The starting design is an antibody Fv modelled against an actinomycete protein of the polyketide cyclase / dehydrase and lipid transport family.

Target sequence: MSTISESVNVTVPIRAAYDQWTRFETFPQFMKDVEEIRRLADGTLRWTVRIAGVTREFTARITELLPDGRVAWTSLDGPTHAGVVTFRRLDETTTRVTVQLEIDPAGFAGRTGDGPGPLGRRVKGDLQRFKRFIESRYAAGRG

Starting design: VH: EVQLVESGGGLVQPGGSLRLSCAASGYTFSYLDINWVRQAPGKGLEWMGWIFAYNSKAIYADSVKGRFTFSLDTSKSTAYLQMNSLRAEDTAVYYCARDGLYYYLDYWGQGTLVTVSS VL: DIQMTQSPSSLSASVGDRVTITCKASQNIYSFLAWYQQKPGKAPKALIYSASRLQSGVPYRFSGSGSGTDFTLTISSLQPEDFATYYCQQYFITPYTFGQGTKVEIK

Folding the sequences together gives this model.
């Protein structure tokens, strides 16, 4: 199991940041490797992920939705992984978002010959995309 | 000020088609998503689906999947609802509503009436 | 699909009365619940989001509470402009679903 932890500061209120991370269907807008997430009738999430041209699907369960505090999920099948997003109010218009991923590297077929470094850079890139996305969305929604 | 204005409603025969428009103003259209909600006369509200502004992909309620298509023209800040194979039970006021910053429907249009009559 | 059940379906009240409307979800929706007000011939208006947060411009006599499956909309002192139909709506899992509505009428 590898642990990846990355943070970003976003200029939006904590509720705006939190609510965005509860909308799993929108993750493809800022997570490069996520192609689609669908909510199933039993409340679980069906993920479709594409990495290096290889498409993988798996089901995950939401394990925690603590308002303005935490969003968490864990895999039910396929490659073992879990994700936790935490939120810290820096001031009324600035929030620190921290993403922690627990990933079994073997589940991604040893294609990560460079170890966990490339995954950490991917998550950092996703958080920069998230920053641009949420700040633009917040400006539009204040409109 | 944020405004959504539906148009294109009217009387149509069963099996017919109709296209509704939802013109948006007062915000940057491409950052917030559009939902369609309908209300049959004397009845409650029914969510019909949601279209993502960033890529024009849509999620449909089962009641309309296959018959109705959502689309966007971001250059005109307008959402469209194409309705095909209309049935009497599709008679309703059709609303467009914006997915706000916190993902509830924060602004609604005034609605447009569609009557499907045999 | 998540079923939303409102109680009561209708009520009669006088100006100044405290009005309470309940909404029950068929499964945990956390705090992803909104309340809307609809007057005859008009579009719905958002009142409450995230179960308890007031939409901008909504009078403070409106309040919401609850989480999980049980939610309440309260009007602390009913005003003439508050006679309307009120809907709860979950926005946790698609398809998003509304309660059947609660009509508040003049006694």
């Amino acid at each position: 199991m590898s642990t990846i932890s990355e943070s970003v500061n976003v200029t939006v209120p904590i509720r705006a940041a939190y609510d965005q991370w509860t909308r799993f269907e929108t993750f493809p807008q800022f997570m490069k490797d996520v192609e689609e997430i669908r909510r199933l009738a039993d409340g679980t999430l069906r993920w479709t992920v594409r990495i290096a041209g290889v498409t993988r699907e798996f089901t995950a369960r939401i394990t925690e939705l603590l308002p303005d505090g935490r969003v968490a999920w864990t895999s039910l099948d396929g490659p073992t992984h879990a994700g936790v997003v935490t939120f810290r109010r820096l001031d009324e218009t600035t929030t620190r978002v921290t993403v922690q991923l627990e990933i079994d590297p073997a589940g991604f077929a040893g294609r990560t010959g460079d170890g966990p470094g490339p995954l950490g850079r991917r998550v950092k890139g996703d958080l920069q995309r998230f920053k641009r996305f949420i700040e633009s969305r917040y400006a539009a929604g204040r409109g | 000020e944020v405004q959504l204005v539906e148009s294109g409603g009217g009387l149509v025969q069963p099996g017919g088609s109709l296209r509704l428009s939802c013109a948006a103003s007062g915000y940057t259209f491409s950052y917030l998503d559009i939902n369609w909600v309908r209300q049959a006369p004397g009845k409650g509200l029914e969510w019909m689906g949601w279209i993502f502004a960033y890529n024009s992909k849509a999620i449909y309620a089962d009641s309309v999947k296959g018959r109705f298509t959502f689309s966007l023209d971001t250059s005109k800040s307008t959402a469209y609802l194409q309705m095909n194979s209309l049935r009497a039970e599709d008679t309703a006021v059709y609303y467009c509503a914006r997915d706000g910053l916190y993902y509830y429907l924060d602004y609604w249009g005034q609605g447009t009436l569609v009557t499907v009559s045999s | 699909d998540i079923q939303m059940t409102q109680s009561p379906s209708s009520l009669s009240a006088s100006v100044g009365d405290r009005v309470t409307i309940t909404c029950k979800a068929s499964q945990n929706i956390y705090s992803f619940l909104a309340w809307y007000q609809q007057k005859p011939g008009k579009a719905p208006k958002a009142l409450i989001y995230s179960a308890s947060r007031l939409q901008s411009g909504v009078p403070y006599r409106f309040s919401g509470s609850g989480s999980g499956t049980d939610f309440t909309l309260t009007i602390s002192s009913l005003q003439p402009e508050d006679f309307a139909t009120y809907y709860c709506q979950q926005y946790f899992i698609t398809p998003y679903t509304f309660g059947q509505g609660t009509k508040v009428e003049i006694k």

Structures and outcomes here are computed rather than measured, with binding judged from modelled interfaces. Antibody residues are prefixed H: (heavy) or L: (light) and numbered sequentially along each chain; unprefixed residues are the target's.

The heavy chain covers two helical stretches, around Arg15 to Gln29 and Ser136 to Gly141, with CDR-H3 reaching both. The light chain meets Arg15, Thr22 and Arg23 and extends to the strand residues Arg39 and Leu65. Each variant is compared with the parent, the best design at that point.

## Variant 1: H:Leu32Asp

With H:Leu32Asp, predicted target binding is greatly diminished. The parent's CDR-H1 leucine rests against Arg137. Aspartate could in principle pair with that arginine, but no reliable complex emerges, suggesting that leucine's shape matters more than an opposite charge.

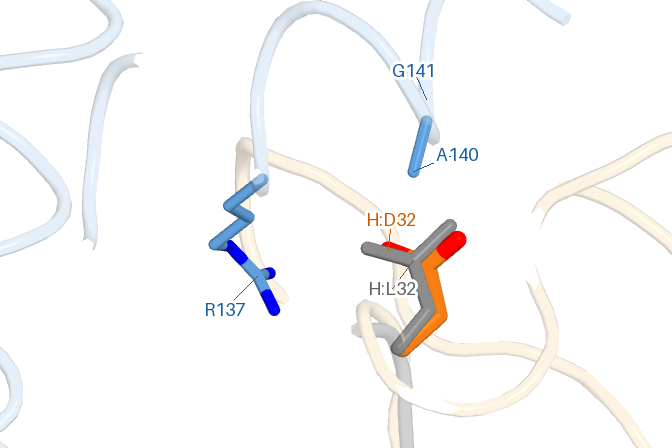
H:Leu32Asp laid onto the parent's pose near Arg137, Ala140 and Gly141, with the old side chain gray, the new one orange and target residues blue. These views use one predicted model apiece and draw its polar contacts as dashes; the text goes by what most predictions agree on, which may be fewer bonds.

## Variant 2: H:Leu32Tyr/H:Phe52Trp/L:Ile93Leu

After H:Leu32Tyr/H:Phe52Trp/L:Ile93Leu, modelled binding deteriorates sharply. The original residues lie against Arg137, Glu25 and Arg39 respectively. The larger rings may crowd the interface, but the pose is uncertain and no single replacement can be blamed.

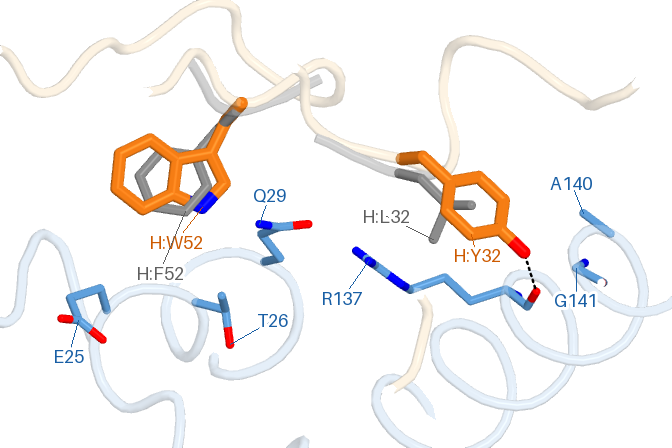
H:Phe52Trp and H:Leu32Tyr with Glu25, Thr26, Gln29 and Arg137.

## Variant 3: L:Ile93Gly

The L:Ile93Gly variant is predicted to bind much worse, and its placement is unresolved. Isoleucine in CDR-L3 leans on Arg39. Glycine removes that side chain and may also loosen the loop.

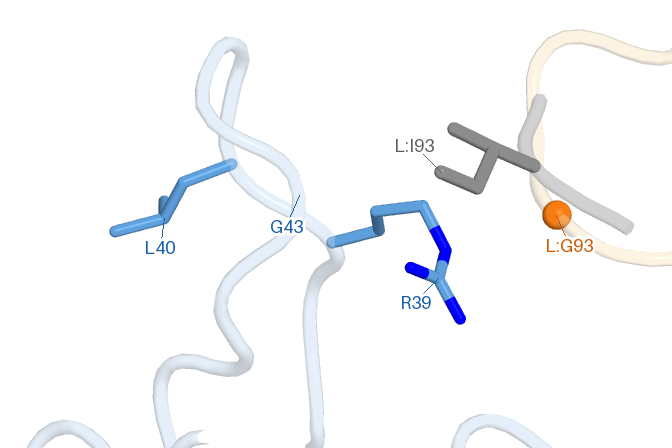
L:Ile93Gly beside Arg39, Leu40 and Gly43.

## Variant 4: H:Leu32Ser/L:Phe32Tyr/L:Tyr96Gly

With H:Leu32Ser/L:Phe32Tyr/L:Tyr96Gly, the complex is expected to form far less readily. In the parent, H:Leu32 meets Arg137, L:Phe32 covers Thr22 and Arg23, and L:Tyr96 grazes Arg23. The replacements strip out nonpolar bulk and add a hydroxyl to the phenyl ring. Without a dependable model, their effects cannot be separated.

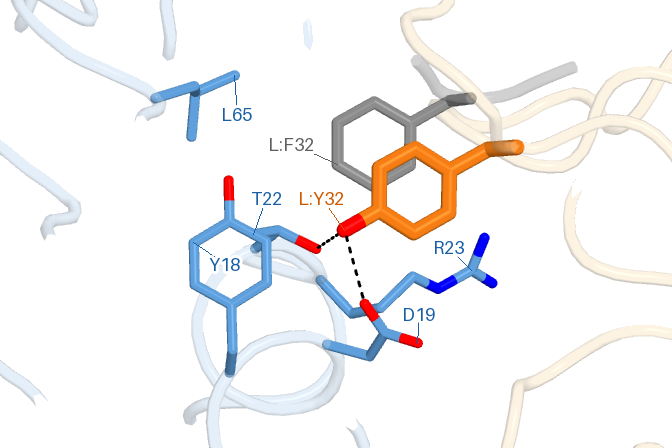
L:Phe32Tyr among Asp19, Thr22, Arg23 and Leu65.

## Variant 5: H:Tyr103Pro

Predicted binding after H:Tyr103Pro is worse than the parent's. This CDR-H3 tyrosine links the helical stretches, hydrogen bonding to Gln20 and Arg137 while also packing against Arg23 and Thr26. Proline lacks its reach and hydroxyl and constrains the backbone, which may explain why no convincing pose is found.

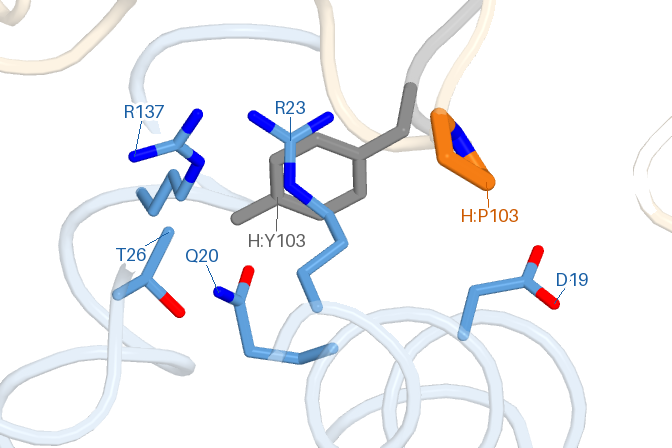
H:Tyr103Pro with Gln20, Arg23, Thr26 and Arg137.

## Variant 6: L:Ile93Glu

L:Ile93Glu greatly weakens computed binding. Glutamate next to Arg39 looks complementary, yet the variant cannot be placed with confidence. As with glycine, the loss of isoleucine's branched, nonpolar surface is a plausible cause.

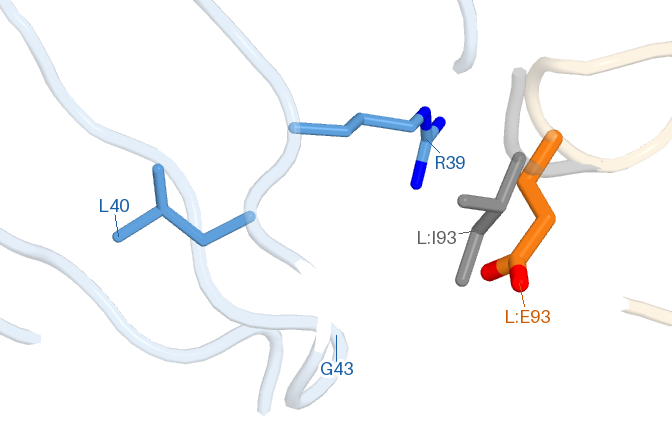
L:Ile93Glu near Arg39, Leu40 and Gly43.

## Variant 7: H:Tyr102Trp

Predicted binding falls steeply after H:Tyr102Trp. The CDR-H3 tyrosine lies along Arg15, Ala16 and Asp19. Tryptophan is also aromatic, but is wider and lacks the hydroxyl. It may suit this helix face less well, though the model is too uncertain to show how.

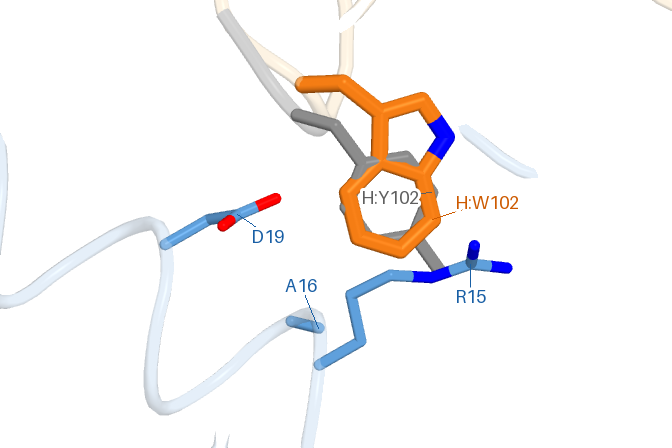
H:Tyr102Trp alongside Arg15, Ala16 and Asp19.

## Variant 8: H:Arg98Phe/H:Gly100Trp/H:Leu101Val

The H:Arg98Phe/H:Gly100Trp/H:Leu101Val variant is expected to bind far worse. In the parent's CDR-H3, H:Arg98 brushes Ala140 and Gly141, the H:Gly100 backbone hydrogen bonds to Arg137, and H:Leu101 sits against Arg137, Tyr138 and Gly141. Added rings could distort this close approach, but there is no trustworthy pose and no replacement is tested alone.

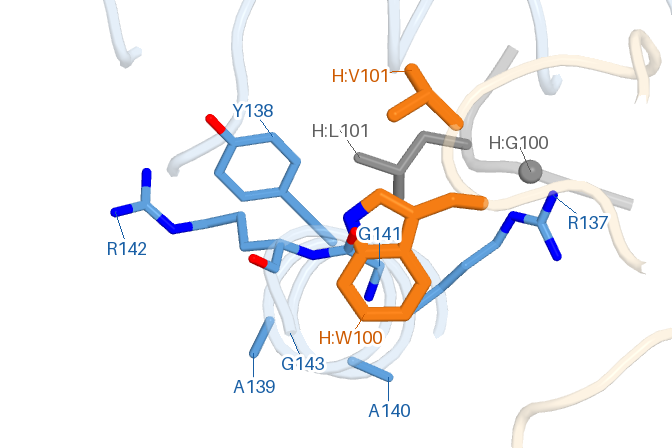
H:Leu101Val and H:Gly100Trp laid onto the parent's pose, with target residues Arg137 through Gly143.

## Variant 9: L:Phe92Glu

With L:Phe92Glu, the modelled complex forms much less readily, and its geometry is unclear. This CDR-L3 phenylalanine packs against Arg39 and Leu65 and hydrogen bonds to Arg39 through its backbone. A carboxylate is probably a poor substitute for that broad nonpolar face.

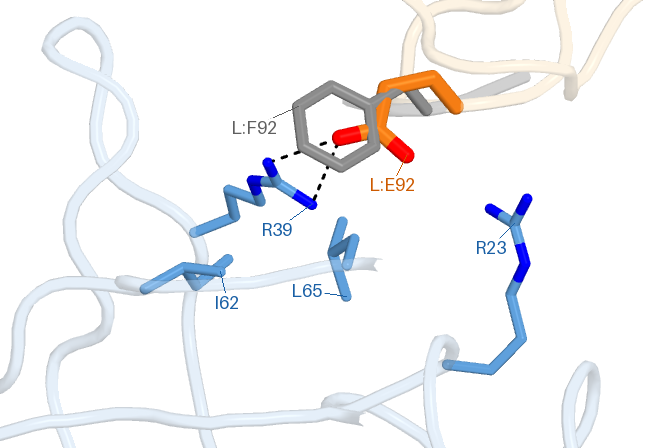
L:Phe92Glu with Arg23, Arg39, Ile62 and Leu65.

## Variant 10: L:Phe92Ile

Computed binding after L:Phe92Ile is far below the parent's, again without a reliable pose. Isoleucine keeps the position hydrophobic, so this result and the glutamate one suggest that the ring's size or flatness matters beside Arg39.

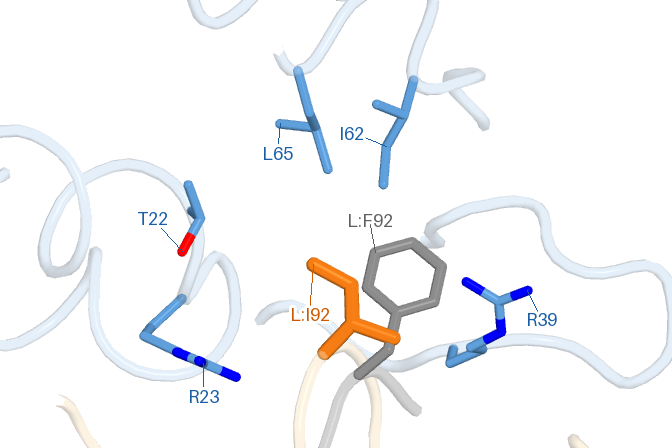
L:Phe92Ile near Arg39, Ile62 and Leu65.

## Variant 11: H:Leu101Ile

H:Leu101Ile enhances predicted binding. Isoleucine keeps leucine's packing against Tyr138 and Gly141 but gives up Arg137, so the contacts alone do not explain the gain. Branching closer to the backbone may suit the loop's shape. This variant becomes the parent.

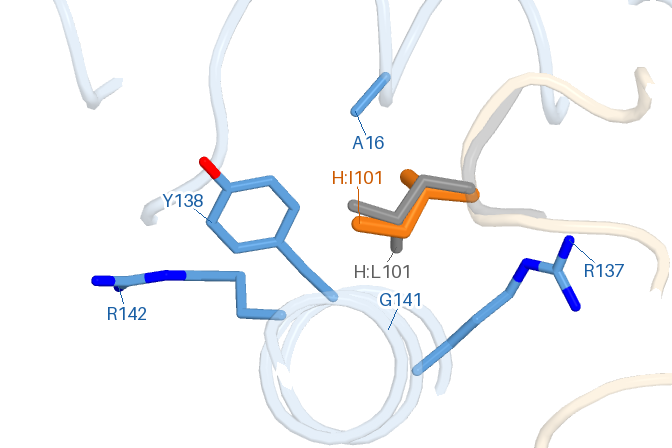
H:Leu101Ile with Arg137, Tyr138, Gly141 and Arg142.

## Variant 12: H:Leu32Asp

After H:Leu32Asp on the new parent, modelled binding deteriorates severely and no settled pose appears. Leucine's packing against Arg137 again seems hard to exchange for a charge.

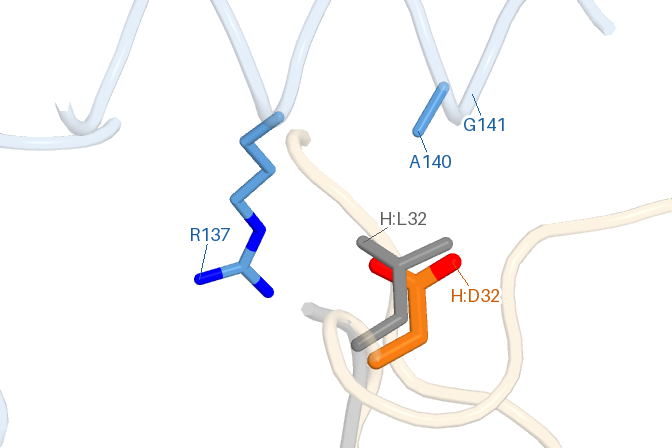
H:Leu32Asp beside Arg137, Ala140 and Gly141.

## Variant 13: L:Ile93Gly

On this parent, the L:Ile93Gly variant is predicted to bind much worse. Glycine only grazes Arg39, where isoleucine packs against it, and H:Tyr31 loses its packing on Arg137. That distant change suggests that L:Ile93 helps seat the whole Fv.

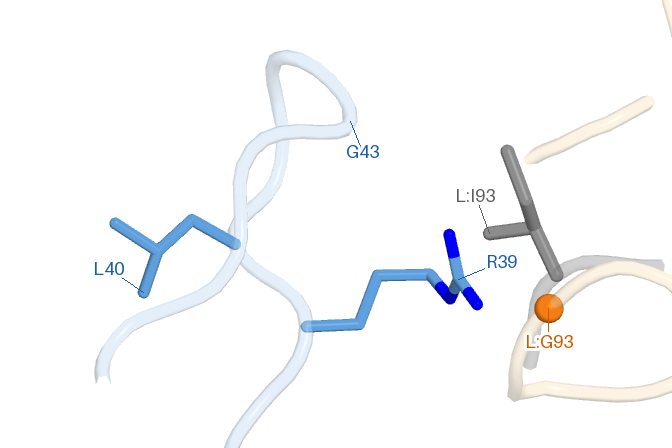
L:Ile93Gly with Arg39, Leu40 and Gly43.

## Variant 14: H:Phe52Arg/L:Tyr30Phe/L:Tyr91Asp

With H:Phe52Arg/L:Tyr30Phe/L:Tyr91Asp, the complex is expected to form far more readily. In CDR-H2, H:Arg52 trades the ring's packing on Glu25 for a hydrogen bond to that residue's backbone. In CDR-L1, L:Phe30 sheds a hydroxyl and reaches Ile62 as well as Leu65, a natural match for this nonpolar patch. In CDR-L3, L:Asp91 keeps the backbone hydrogen bond to Arg23 and adds a salt bridge to it.

Elsewhere, H:Lys57 pairs with Glu36, H:Thr28 meets Ala140 and H:Ile101 reaches Arg142, while L:Phe92 leaves Leu65. Any of the replacements could contribute, and none is isolated. All three carry forward into the new parent.

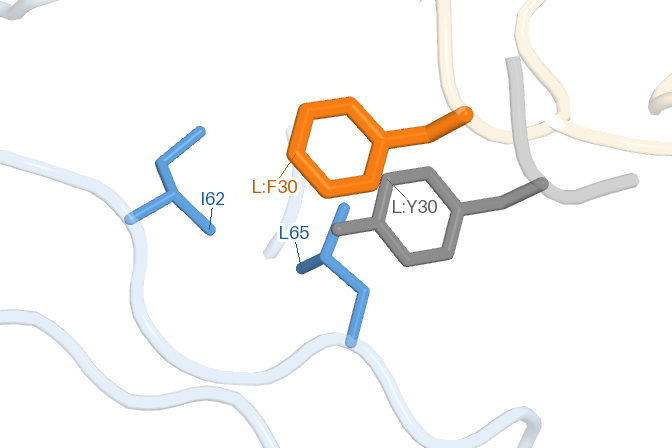
L:Tyr30Phe next to Ile62 and Leu65.

## Variant 15: H:Gly26Arg/H:Tyr102Ser/H:Tyr103Lys

Predicted binding after H:Gly26Arg/H:Tyr102Ser/H:Tyr103Lys is far worse than the parent's. H:Gly26 in CDR-H1 only skims Gly143, whereas the tyrosines cover Arg15, Ala16, Asp19, Gln20, Arg23, Thr26 and Arg137. Removing both rings and placing lysine near arginines is a likely cost, though the pose is too doubtful to confirm it.

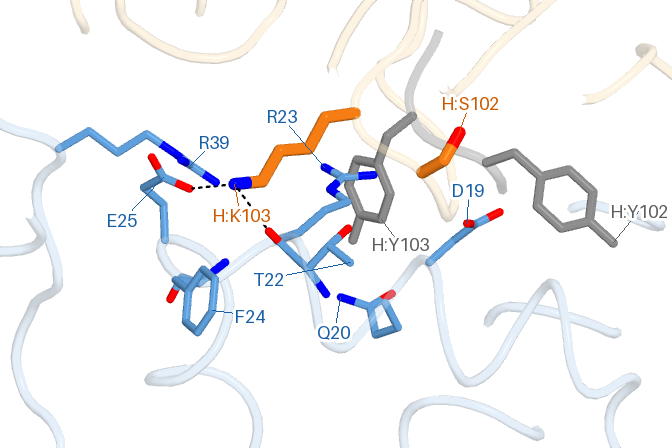
H:Tyr103Lys and H:Tyr102Ser near Asp19, Gln20, Thr22 and Arg23.

## Variant 16: H:Arg98Tyr/H:Tyr102Trp/L:Asp91Thr

H:Arg98Tyr/H:Tyr102Trp/L:Asp91Thr greatly diminishes computed binding. The H:Arg98 hydrogen bond to the Gly141 backbone disappears, as do the L:Asp91 salt bridge and backbone hydrogen bond to Arg23. Neither successor holds a lasting target contact. H:Trp102 keeps tyrosine's partners, Arg15, Ala16 and Asp19.

H:Asp99 now pairs with Arg23, and CDR-H1 rearranges: H:Tyr27 gains Ala140 and H:Tyr31 gains Phe133, while H:Thr28 and H:Tyr31 leave Ala140 and H:Leu32 leaves Arg137. The lost polar bonds may matter, but tryptophan also lowers predicted binding alone in variant 7.

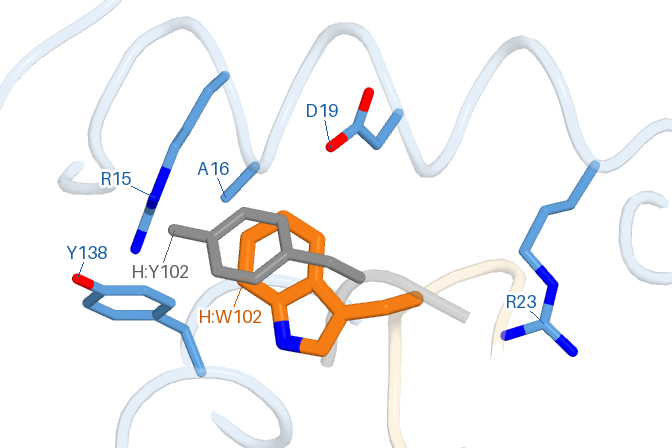
H:Tyr102Trp with Arg15, Ala16, Asp19, Arg23 and Tyr138.

## The final design

The best design is variant 14, which differs from the start by H:Phe52Arg/H:Leu101Ile/L:Tyr30Phe/L:Tyr91Asp. It is predicted to bind far better than the starting Fv, and its interface is modelled with confidence.

Final sequence: VH: EVQLVESGGGLVQPGGSLRLSCAASGYTFSYLDINWVRQAPGKGLEWMGWIRAYNSKAIYADSVKGRFTFSLDTSKSTAYLQMNSLRAEDTAVYYCARDGIYYYLDYWGQGTLVTVSS VL: DIQMTQSPSSLSASVGDRVTITCKASQNIFSFLAWYQQKPGKAPKALIYSASRLQSGVPYRFSGSGSGTDFTLTISSLQPEDFATYYCQQDFITPYTFGQGTKVEIK

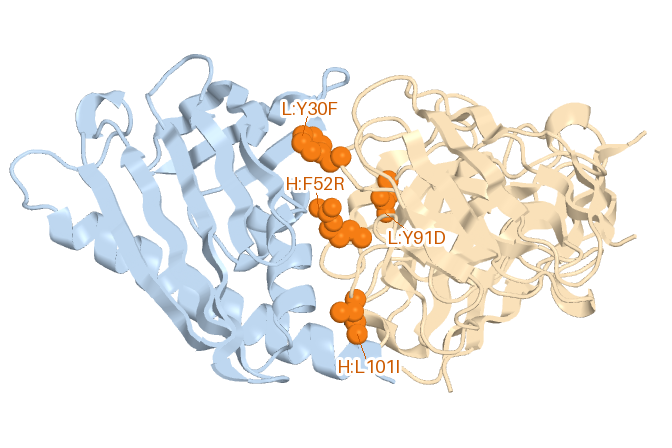
The whole final complex, with the target pale blue, the binder pale orange and side chains that differ from the start as orange spheres.

## What this target wants

The predictions favor keeping H:Tyr102 and H:Tyr103 along the helical stretch from Arg15 to Thr26, and isoleucine at H:101 against Tyr138, Gly141 and Arg142. They also favor nonpolar packing against two arginines: H:Leu32 at Arg137, and the L:Phe92 ring and branched L:Ile93 at Arg39.

As a set, they favor an acid at L:91 for Arg23, a long hydrogen bond donor at H:52 for the Glu25 backbone, and phenylalanine at L:30 for Ile62 and Leu65. H:Arg98, H:Gly100 and L:Phe32 look worth retaining, though they change only in combinations.

The predictions argue against tryptophan at H:102, proline at H:103, isoleucine at L:92 and glycine at L:93. A nearby arginine is not enough reason to introduce an acid: at H:32, L:92 and L:93, doing so sharply lowers predicted binding.